# Design review: an antibody Fv against a DUF2958 protein

The target is a DUF2958 domain-containing protein from Candidatus Sulfurimonas baltica.

Target sequence: MKLMTEELKKQFPKLGATDGQPMRERVVYAKFFDPSGSWTWYAFEFDTKDEFFGLVDGFEKELGSFSLREMQSVKGPFGLGIERDLYFGQPKVGDIKRLAEWLKDWEDAEKRYG

Starting Fv, numbered sequentially along each chain: VH: QVQLQESGPGLVKPSETLSLTCTVSGFSARRNSVHWVRQAPGKGLEWLGVIFNSGTTTYNTPFTSRLTISVDTSKNQFSLKLSSVTAADTAVYYCARPIVMVLQHWGQGTLVTVSS VL: EIVLTQSPDFQSVTPKEKVTITCRASQSVNSYLHWYQQKPDQSPKLLIKHASVLESGIPSRFSGSGSGTDFTLTINSLEAEDAATYYCQQWNSLPFTFGQGTKLEIK

Folding the sequences together gives this model.
């Protein structure tokens, strides 16, 4: 499974570009997931080489950096690797039902602290 | 370049609170979690906890009553406080930044000695 | 909590020899197992990520293998600078845990 294509690469804003945007308005340009586990990555930004910035959904949902090469290298049981969701589209965070509770908490925290 | 630098007092008296700061550059505290790990002299690595950029924390079980990890995103700084310290808390304390599911970037560490 | 048990705890080794260090997890960690090298008075250094992927800048004499519960770090031709303590760490489940360490010394 190809995690990145030349066409998709060109669509991402560069690292840092989504700073200052309301979280609900940030576009998820690609979703990656581990089919043998529960981890999901929602990518907002890409440096055209290796580094993404986005939302990592593991045991907790958190913003973070993650690596294309490292995702390409991960192998789970039965040889399954990390996949890109080809039918996800490019929704805004605010339109993703699975993230609604996290987004509410994020926005409440943002108002309280700044 | 990503850098993490721990700082704080090198000596803390028993029963007092150990307080450390991790100042980071090359990434934003708003965009990454930071983990704390310690190592007693001559001993192995012990994961203490993480602060996620939502402000949510998770601590290793032995530390849940004594450990507080926090972040000040405007200063790009993370903090660790460990209350009621004893000589067993003497260790080198590290802060570290993950990429994917691995701690890739580590600070140099700072030794804290708990002694009268 | 997932316990990682390394073997051996300590090994005195001759340069050019092949060295094998094992890490066994108390339950499956899939491939979310990493290896660090730590030299005296230094912070840990990532060697192997995701069980088998060599970190950039690490010499090819280092390799890792395994999945599930049983993992191996191999140094194929030991060099003097490889004297260090080696730790495995799992990232499958919170709390994240380290193995107890394996200290290698040069004979």
């Amino acid at each position: 499974m190809k995690l990145m294509t030349e066409e998709l690469k060109k669509q991402f804003p560069k690292l840092g570009a989504t700073d200052g945007q309301p979280m609900r308005e940030r576009v998820v340009y690609a979703k990656f997931f581990d089919p043998s586990g529960s981890w999901t990555w929602y990518a907002f930004e890409f440096d055209t080489k290796d580094e993404f910035f986005g939302l990592v959904d593991g045991f907790e949902k958190e913003l973070g950096s993650f690596s294309l090469r490292e995702m390409q290298s991960v192998k789970g049981p039965f040889g399954l690797g990390i996949e890109r969701d080809l039918y996800f589209g490019q929704p805004k965070v605010g339109d993703i039902k699975r993230l609604a509770e996290w987004l509410k908490d994020w926005e409440d925290a943002e108002k309280r602290y700044g | 370049q990503v850098q993490l630098q721990e700082s704080g007092p090198g000596l803390v008296k028993p029963s007092e609170t150990l307080s450390l700061t991790c100042t980071v550059s090359g990434f934003s505290a708003r965009r990454n979690s930071v983990h704390w790990v310690r190592q007693a002299p001559g001993k192995g690595l012990e994961w203490l906890g993480v602060i996620f950029n939502s402000g949510t924390t998770t601590y290793n079980t032995p530390f849940t009553s004594r450990l507080t990890i926090s972040v000040d995103t405007s200063k790009n700084q993370f903090s660790l406080k460990l209350s009621s310290v004893t000589a067993a808390d003497t260790a080198v304390y590290y802060c570290a930044r993950p990429i994917v599911m691995v701690l890739q970037h580590w600070g140099q560490g700072t030794l804290v000695t708990v002694s009268s | 909590e997932i316990v990682l048990t390394q073997s051996p705890d300590f090994q005195s080794v001759t340069p050019k020899e092949k060295v094998t260090i094992t890490c066994r997890a108390s339950q499956s960690v899939n491939s979310y197992l990493h290896w660090y090298q730590q030299k005296p008075d230094q912070s840990p250094k990532l060697l192997i990520k995701h069980a088998s992927v060599l970190e950039s800048g690490i010499p090819s004499r280092f390799s890792g293998s395994g999945s599930g519960t049983d993992f191996t770090l191999t140094i194929n031709s030991l060099e003097a600078e490889d004297a260090a303590t080696y730790y495995c760490q799992q990232w499958n489940s919170l709390p994240f845990t380290f193995g107890q360490g394996t200290k290698l010394e040069i004979k």

All structures and outcomes here are computed predictions, and none has been measured.

## 1. VH Phe52Asn

VH Phe52, in CDR-H2, lies against target Glu60 and Glu62. Its mutation to asparagine is annotated as affinity-reducing in the prediction, so the starting Fv remains the working design.

The candidate cannot be placed reliably on the target, which leaves its contacts unknown. A small amide probably cannot cover the glutamate side chains as the broad ring does.

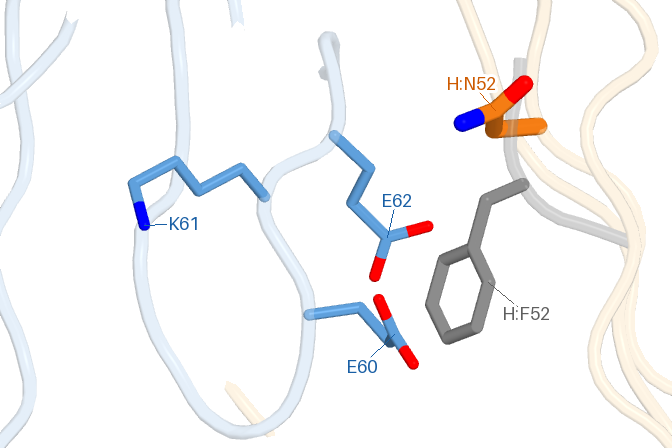
VH Phe52Asn, with the old side chain in gray, the new one in orange, and target Glu60, Lys61 and Glu62 in blue. In every panel, a dashed line is a polar contact in that particular model; only those that persist from model to model count as bonds in the text.

## 2. VH Asn53Thr

VH Asn53, also in CDR-H2, touches target Leu63 and hydrogen-bonds to its backbone. The predicted verdict on threonine is a gain, and the mutation enters the working design.

Threonine makes the same contacts, so these do not explain the improvement. Its branched, less flexible side chain may help hold the loop in shape.

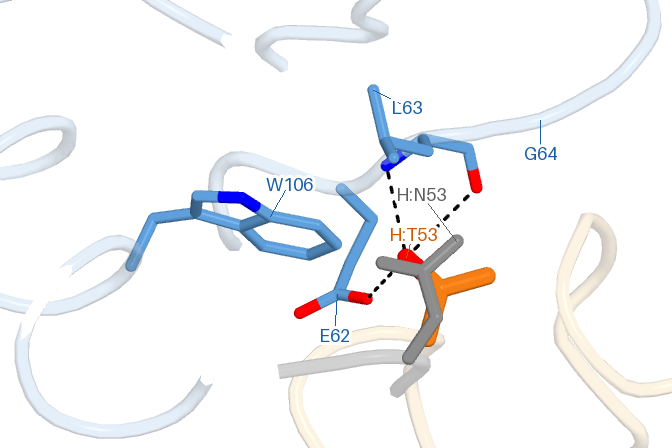
VH Asn53Thr beside target Glu62, Leu63, Gly64 and Trp106.

## 3. VH Arg31Ser

VH Arg31, in CDR-H1, forms salt bridges with target Asp19 and Glu45 and rests on target Phe53. Set against the working design, the serine candidate shows far inferior predicted binding, and arginine stays.

No dependable model of the complex emerges. Serine is short and uncharged, so the likely cost is both the pairing with the acids and the cover over the ring.

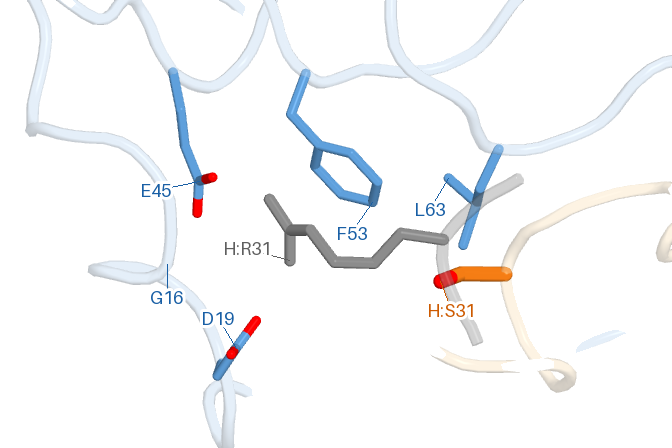
VH Arg31Ser with target Asp19, Glu45 and Phe53.

## 4. VL Tyr32Gly

VL Tyr32, in CDR-L1, hydrogen-bonds to target Asp34. With glycine in its place, predicted affinity roughly equals that of the working design, which keeps tyrosine.

Glycine makes no lasting contact with the target. The hydrogen bond therefore seems to contribute little, perhaps because water satisfies the aspartate about as well.

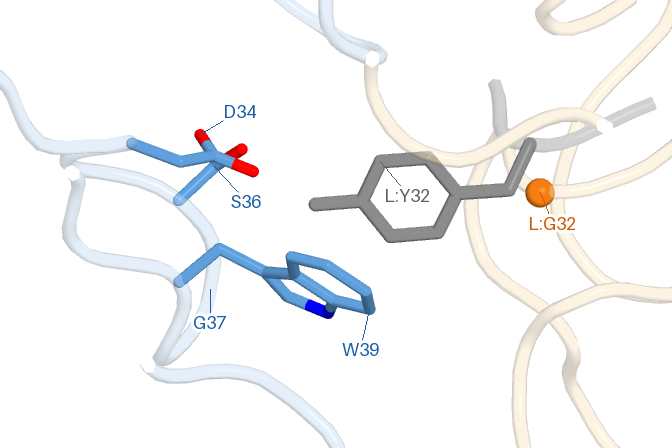
VL Tyr32Gly near target Asp34, Ser36, Gly37 and Trp39.

## 5. VH Val100Lys

VH Val100, in CDR-H3, nestles among target Trp41, Phe66, Glu70 and Met71. The computed annotation for lysine is strongly affinity-reducing, and the mutation is dropped.

The candidate's position on the target is uncertain. Although lysine could in principle pair with target Glu70, the rest of this pocket is nonpolar and probably resists burying a long, charged side chain.

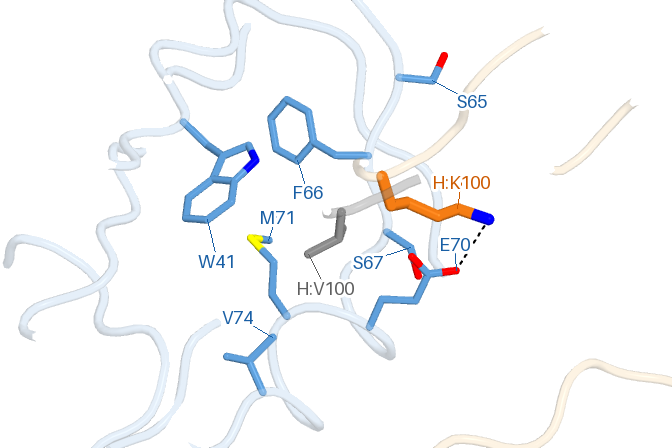
VH Val100Lys among target Trp41, Phe66, Glu70 and Met71.

## 6. VH Gln104Leu

VH Gln104, in CDR-H3, only grazes target Glu70. The verdict on leucine is a large predicted gain, and this candidate becomes the working design.

Leucine packs against target Glu70, while VL Lys49 stops doing so. Elsewhere, VH Arg31 gains a backbone-to-backbone hydrogen bond with target Ser65, VH Met101 reaches target Val74, and VL Val53 meets target Lys75. Leucine may suit the aliphatic stem of the glutamate, and the scattered gains suggest that the whole Fv seats better.

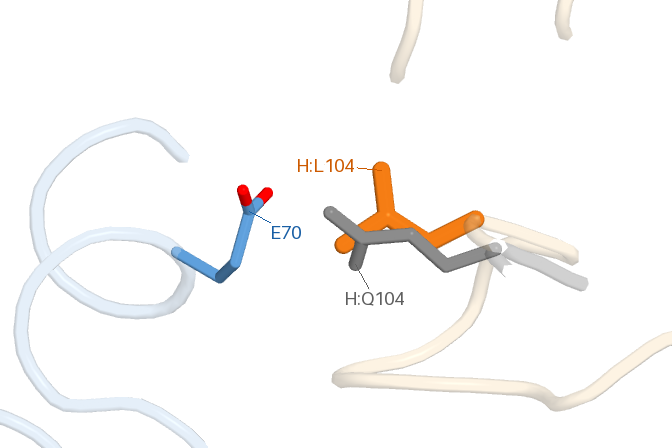
VH Gln104Leu next to target Glu70.

## 7. VL His50Ala

VL His50, in CDR-L2, leans on target Val74. Compared with the working design, the alanine candidate is far inferior in modelled binding, so histidine is retained.

Alanine just brushes target Glu70 and Ser73, and the Fv shifts. VH Arg31 loses its backbone bond to target Ser65, VH Thr53 its backbone bond to target Glu62, and VH Ile99 its packing against target Glu70. In exchange, VH Arg31 packs against target Asp19, and VH Arg97 forms a salt bridge with target Glu51 and a hydrogen bond with target Ser65. These gains apparently do not compensate, and the histidine ring may be a prop that sets the Fv's orientation.

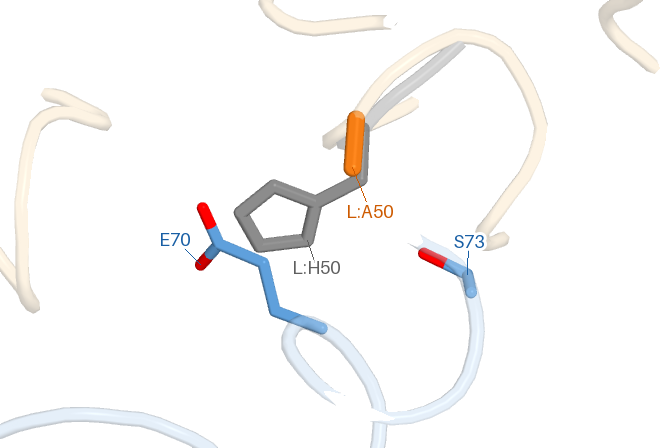
VL His50Ala with target Glu70 and Ser73, the previous binder superposed on the new pose.

## 8. VH Arg31Ser

In the current working design, VH Arg31 has a backbone bond to target Ser65 alongside its contacts with target Asp19, Glu45 and Phe53. The affinity predicted for serine in this background trails far behind that of the working design, and arginine stays.

Once more the complex cannot be modelled with confidence. VH Leu104 does not appear to make the CDR-H1 salt bridges dispensable.

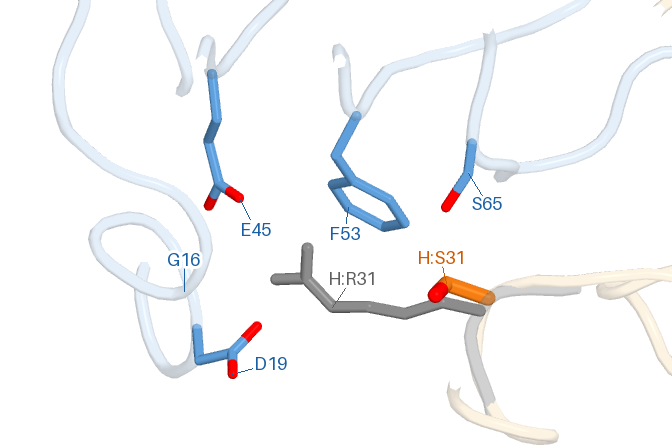
VH Arg31Ser laid onto the earlier design's pose, with target Asp19, Glu45, Phe53 and Ser65.

## 9. VL Leu94Glu

VL Leu94, in CDR-L3, sits against target Phe59. The prediction labels glutamate strongly affinity-reducing, and it is not carried forward.

Glutamate still touches the ring but brings a negative charge close to target Glu60. VH Thr53 loses its backbone bond to target Glu62, VH Met101 leaves target Val74, and VH Leu104 leaves target Glu70. Repulsion at this site plausibly loosens the wider interface.

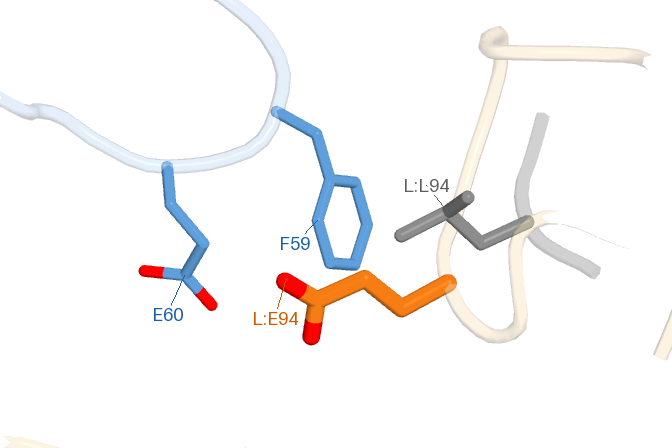
VL Leu94Glu beside target Phe59 and Glu60.

## 10. VL Trp91Phe

VL Trp91, in CDR-L3, also contacts target Phe59. Phenylalanine receives a computed verdict of gain and joins the working design.

The new ring touches both target Trp39 and Phe59, and VH Phe52 now reaches target Phe59 as well. The smaller aromatic probably lets this cluster of rings fit together more closely.

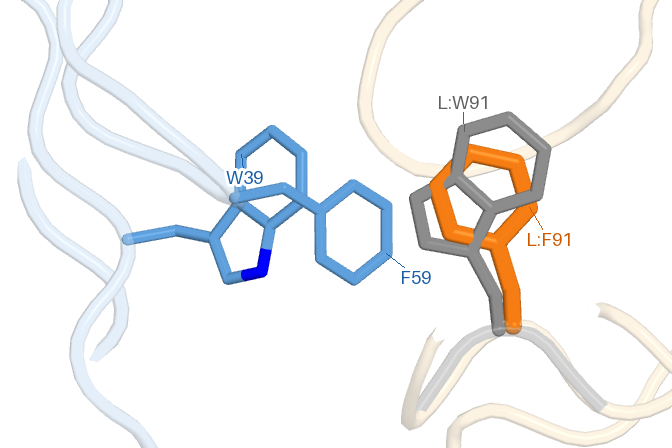
VL Trp91Phe with target Trp39 and Phe59.

## 11. VL Phe91Ser

Serine now replaces VL Phe91, which lies against target Trp39 and Phe59. Set beside the working design, this candidate has far inferior expected binding, and phenylalanine remains.

Serine scarcely reaches target Phe59, the contact with target Trp39 disappears, and VH Met101 loses target Val74. Shrinking the side chain seems to help only while enough nonpolar surface remains to meet the target's rings.

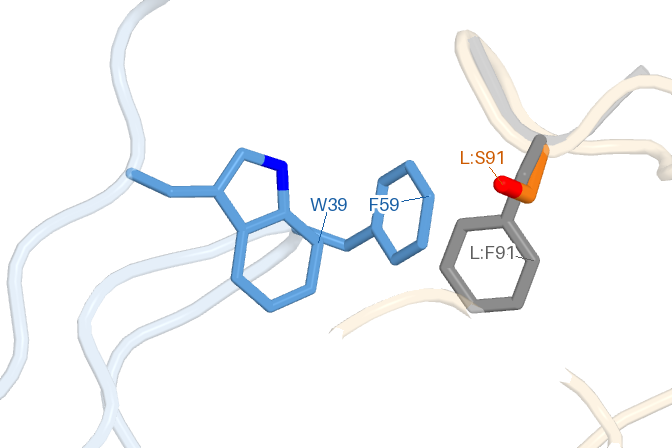
VL Phe91Ser with target Trp39 and Phe59.

## 12. VH Phe52Asp

VH Phe52 now spans target Phe59, Glu60 and Glu62. The modelled affinity with aspartate falls far short of the working design's, and the mutation is discarded.

Aspartate still touches target Glu62 but puts its charge near both glutamates, and VH Thr53 loses its hydrogen bonding to target Glu62. As with asparagine, losing the ring is a likely cost, here probably compounded by repulsion.

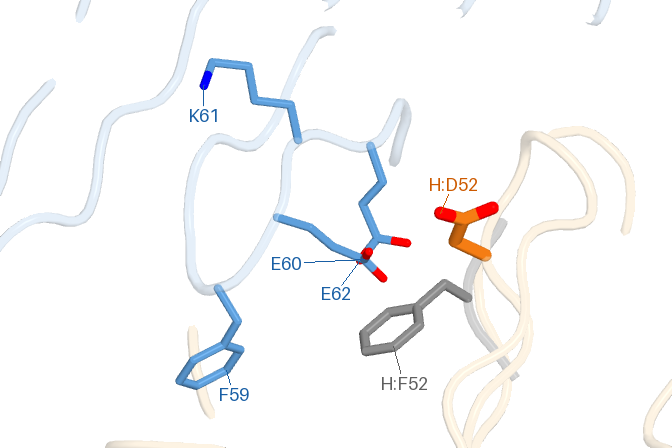
VH Phe52Asp near target Phe59, Glu60, Lys61 and Glu62.

## 13. VL Tyr32Val

VL Tyr32 still hydrogen-bonds to target Asp34. Valine is predicted to be affinity-reducing, so tyrosine is kept.

Valine finds no stable target contact, and VH Phe52 loses touch with target Phe59. Since glycine was tolerated, the missing hydrogen bond is an unlikely sole cause. The branched side chain may disturb nearby packing, although the two mutations were made in different backgrounds.

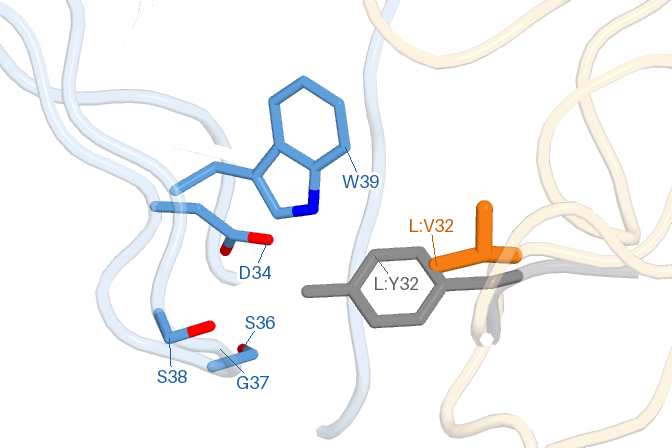
VL Tyr32Val near target Asp34, Ser36, Ser38 and Trp39.

## 14. VH Thr56Asn

VH Thr56, in CDR-H2, makes only glancing contact with target Glu60. The predicted verdict on asparagine is about neutral, and the working design keeps threonine.

Asparagine adds a hydrogen bond to target Glu60. Its benefit may be cancelled by the cost of displacing water and fixing the side chains in place.

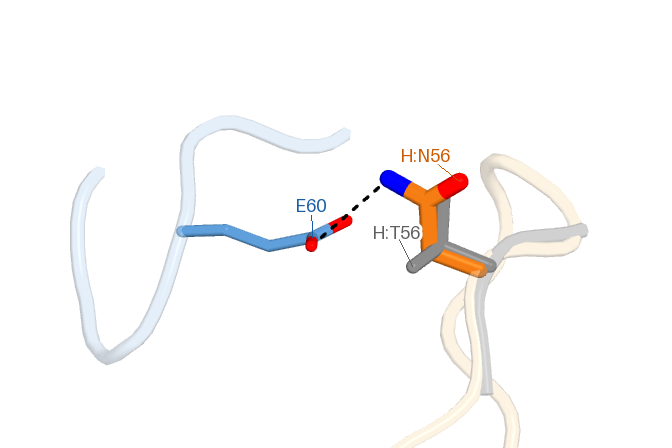
VH Thr56Asn next to target Glu60.

## 15. VH Arg31Ile

Isoleucine replaces VH Arg31, which engages target Asp19, Glu45, Phe53 and Ser65. Against the working design, its computed binding is far inferior, and arginine is retained.

Isoleucine packs against target Phe53 and Leu63, but the salt bridges and backbone bond are gone. VH Thr53 also stops packing against target Leu63, and VH Met101 loses target Val74. Together with serine, this suggests that the site needs arginine's charge and reach, for which nonpolar contact is no substitute.

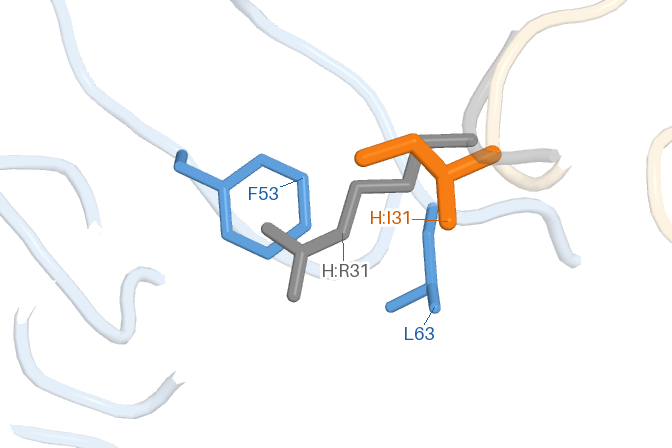
VH Arg31Ile with target Phe53 and Leu63, the previous binder superposed on the new pose.

## The final design

The best design is candidate 10, carrying VH Asn53Thr/Gln104Leu and VL Trp91Phe. Its predicted binding is far better than that of the starting Fv, and its interface is modelled with confidence.

Final sequence: VH: QVQLQESGPGLVKPSETLSLTCTVSGFSARRNSVHWVRQAPGKGLEWLGVIFTSGTTTYNTPFTSRLTISVDTSKNQFSLKLSSVTAADTAVYYCARPIVMVLLHWGQGTLVTVSS VL: EIVLTQSPDFQSVTPKEKVTITCRASQSVNSYLHWYQQKPDQSPKLLIKHASVLESGIPSRFSGSGSGTDFTLTINSLEAEDAATYYCQQFNSLPFTFGQGTKLEIK

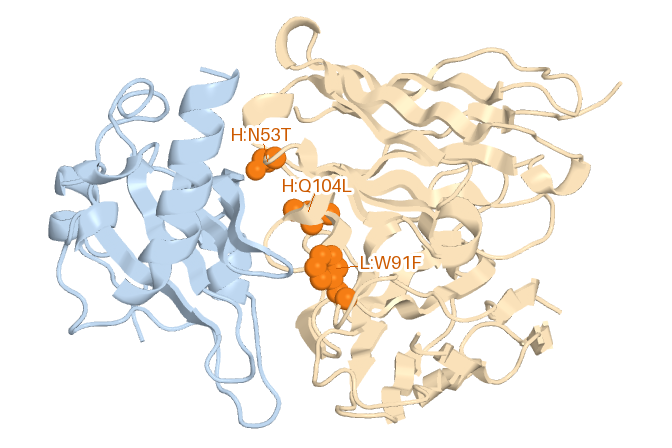
The final complex, with the target in pale blue, the Fv in pale orange, and the side chains of VH Asn53Thr/Gln104Leu and VL Trp91Phe as orange spheres.

## What this target wants from a binder

The predictions favor a long, positive side chain at VH Arg31, facing target Asp19 and Glu45, supported by well-fitted packing elsewhere. In CDR-H3, that means compact VH Val100 against target Trp41 and Met71, and nonpolar VH Leu104 against target Glu70. VH Met101 covers target Trp39, Trp41 and Val74, though it was never mutated.

Around target Phe59, they favor phenyl rings at VH Phe52 and VL Phe91 and an aliphatic side chain at VL Leu94. They also prefer keeping VL His50 on target Val74, and threonine over asparagine at VH position 53, where the final model shows hydrogen bonds to target Glu62 and Leu63.

Other hydrogen bonds appear to matter less. VH position 56 accepts threonine or asparagine, and VL position 32 tolerates glycine, although valine fares worse.

The predictions argue against acidic residues near target Glu60 and Glu62, lysine in the pocket around VH Val100, uncharged replacements for VH Arg31, and small side chains in place of the rings at VH Phe52, VL His50 and VL Phe91.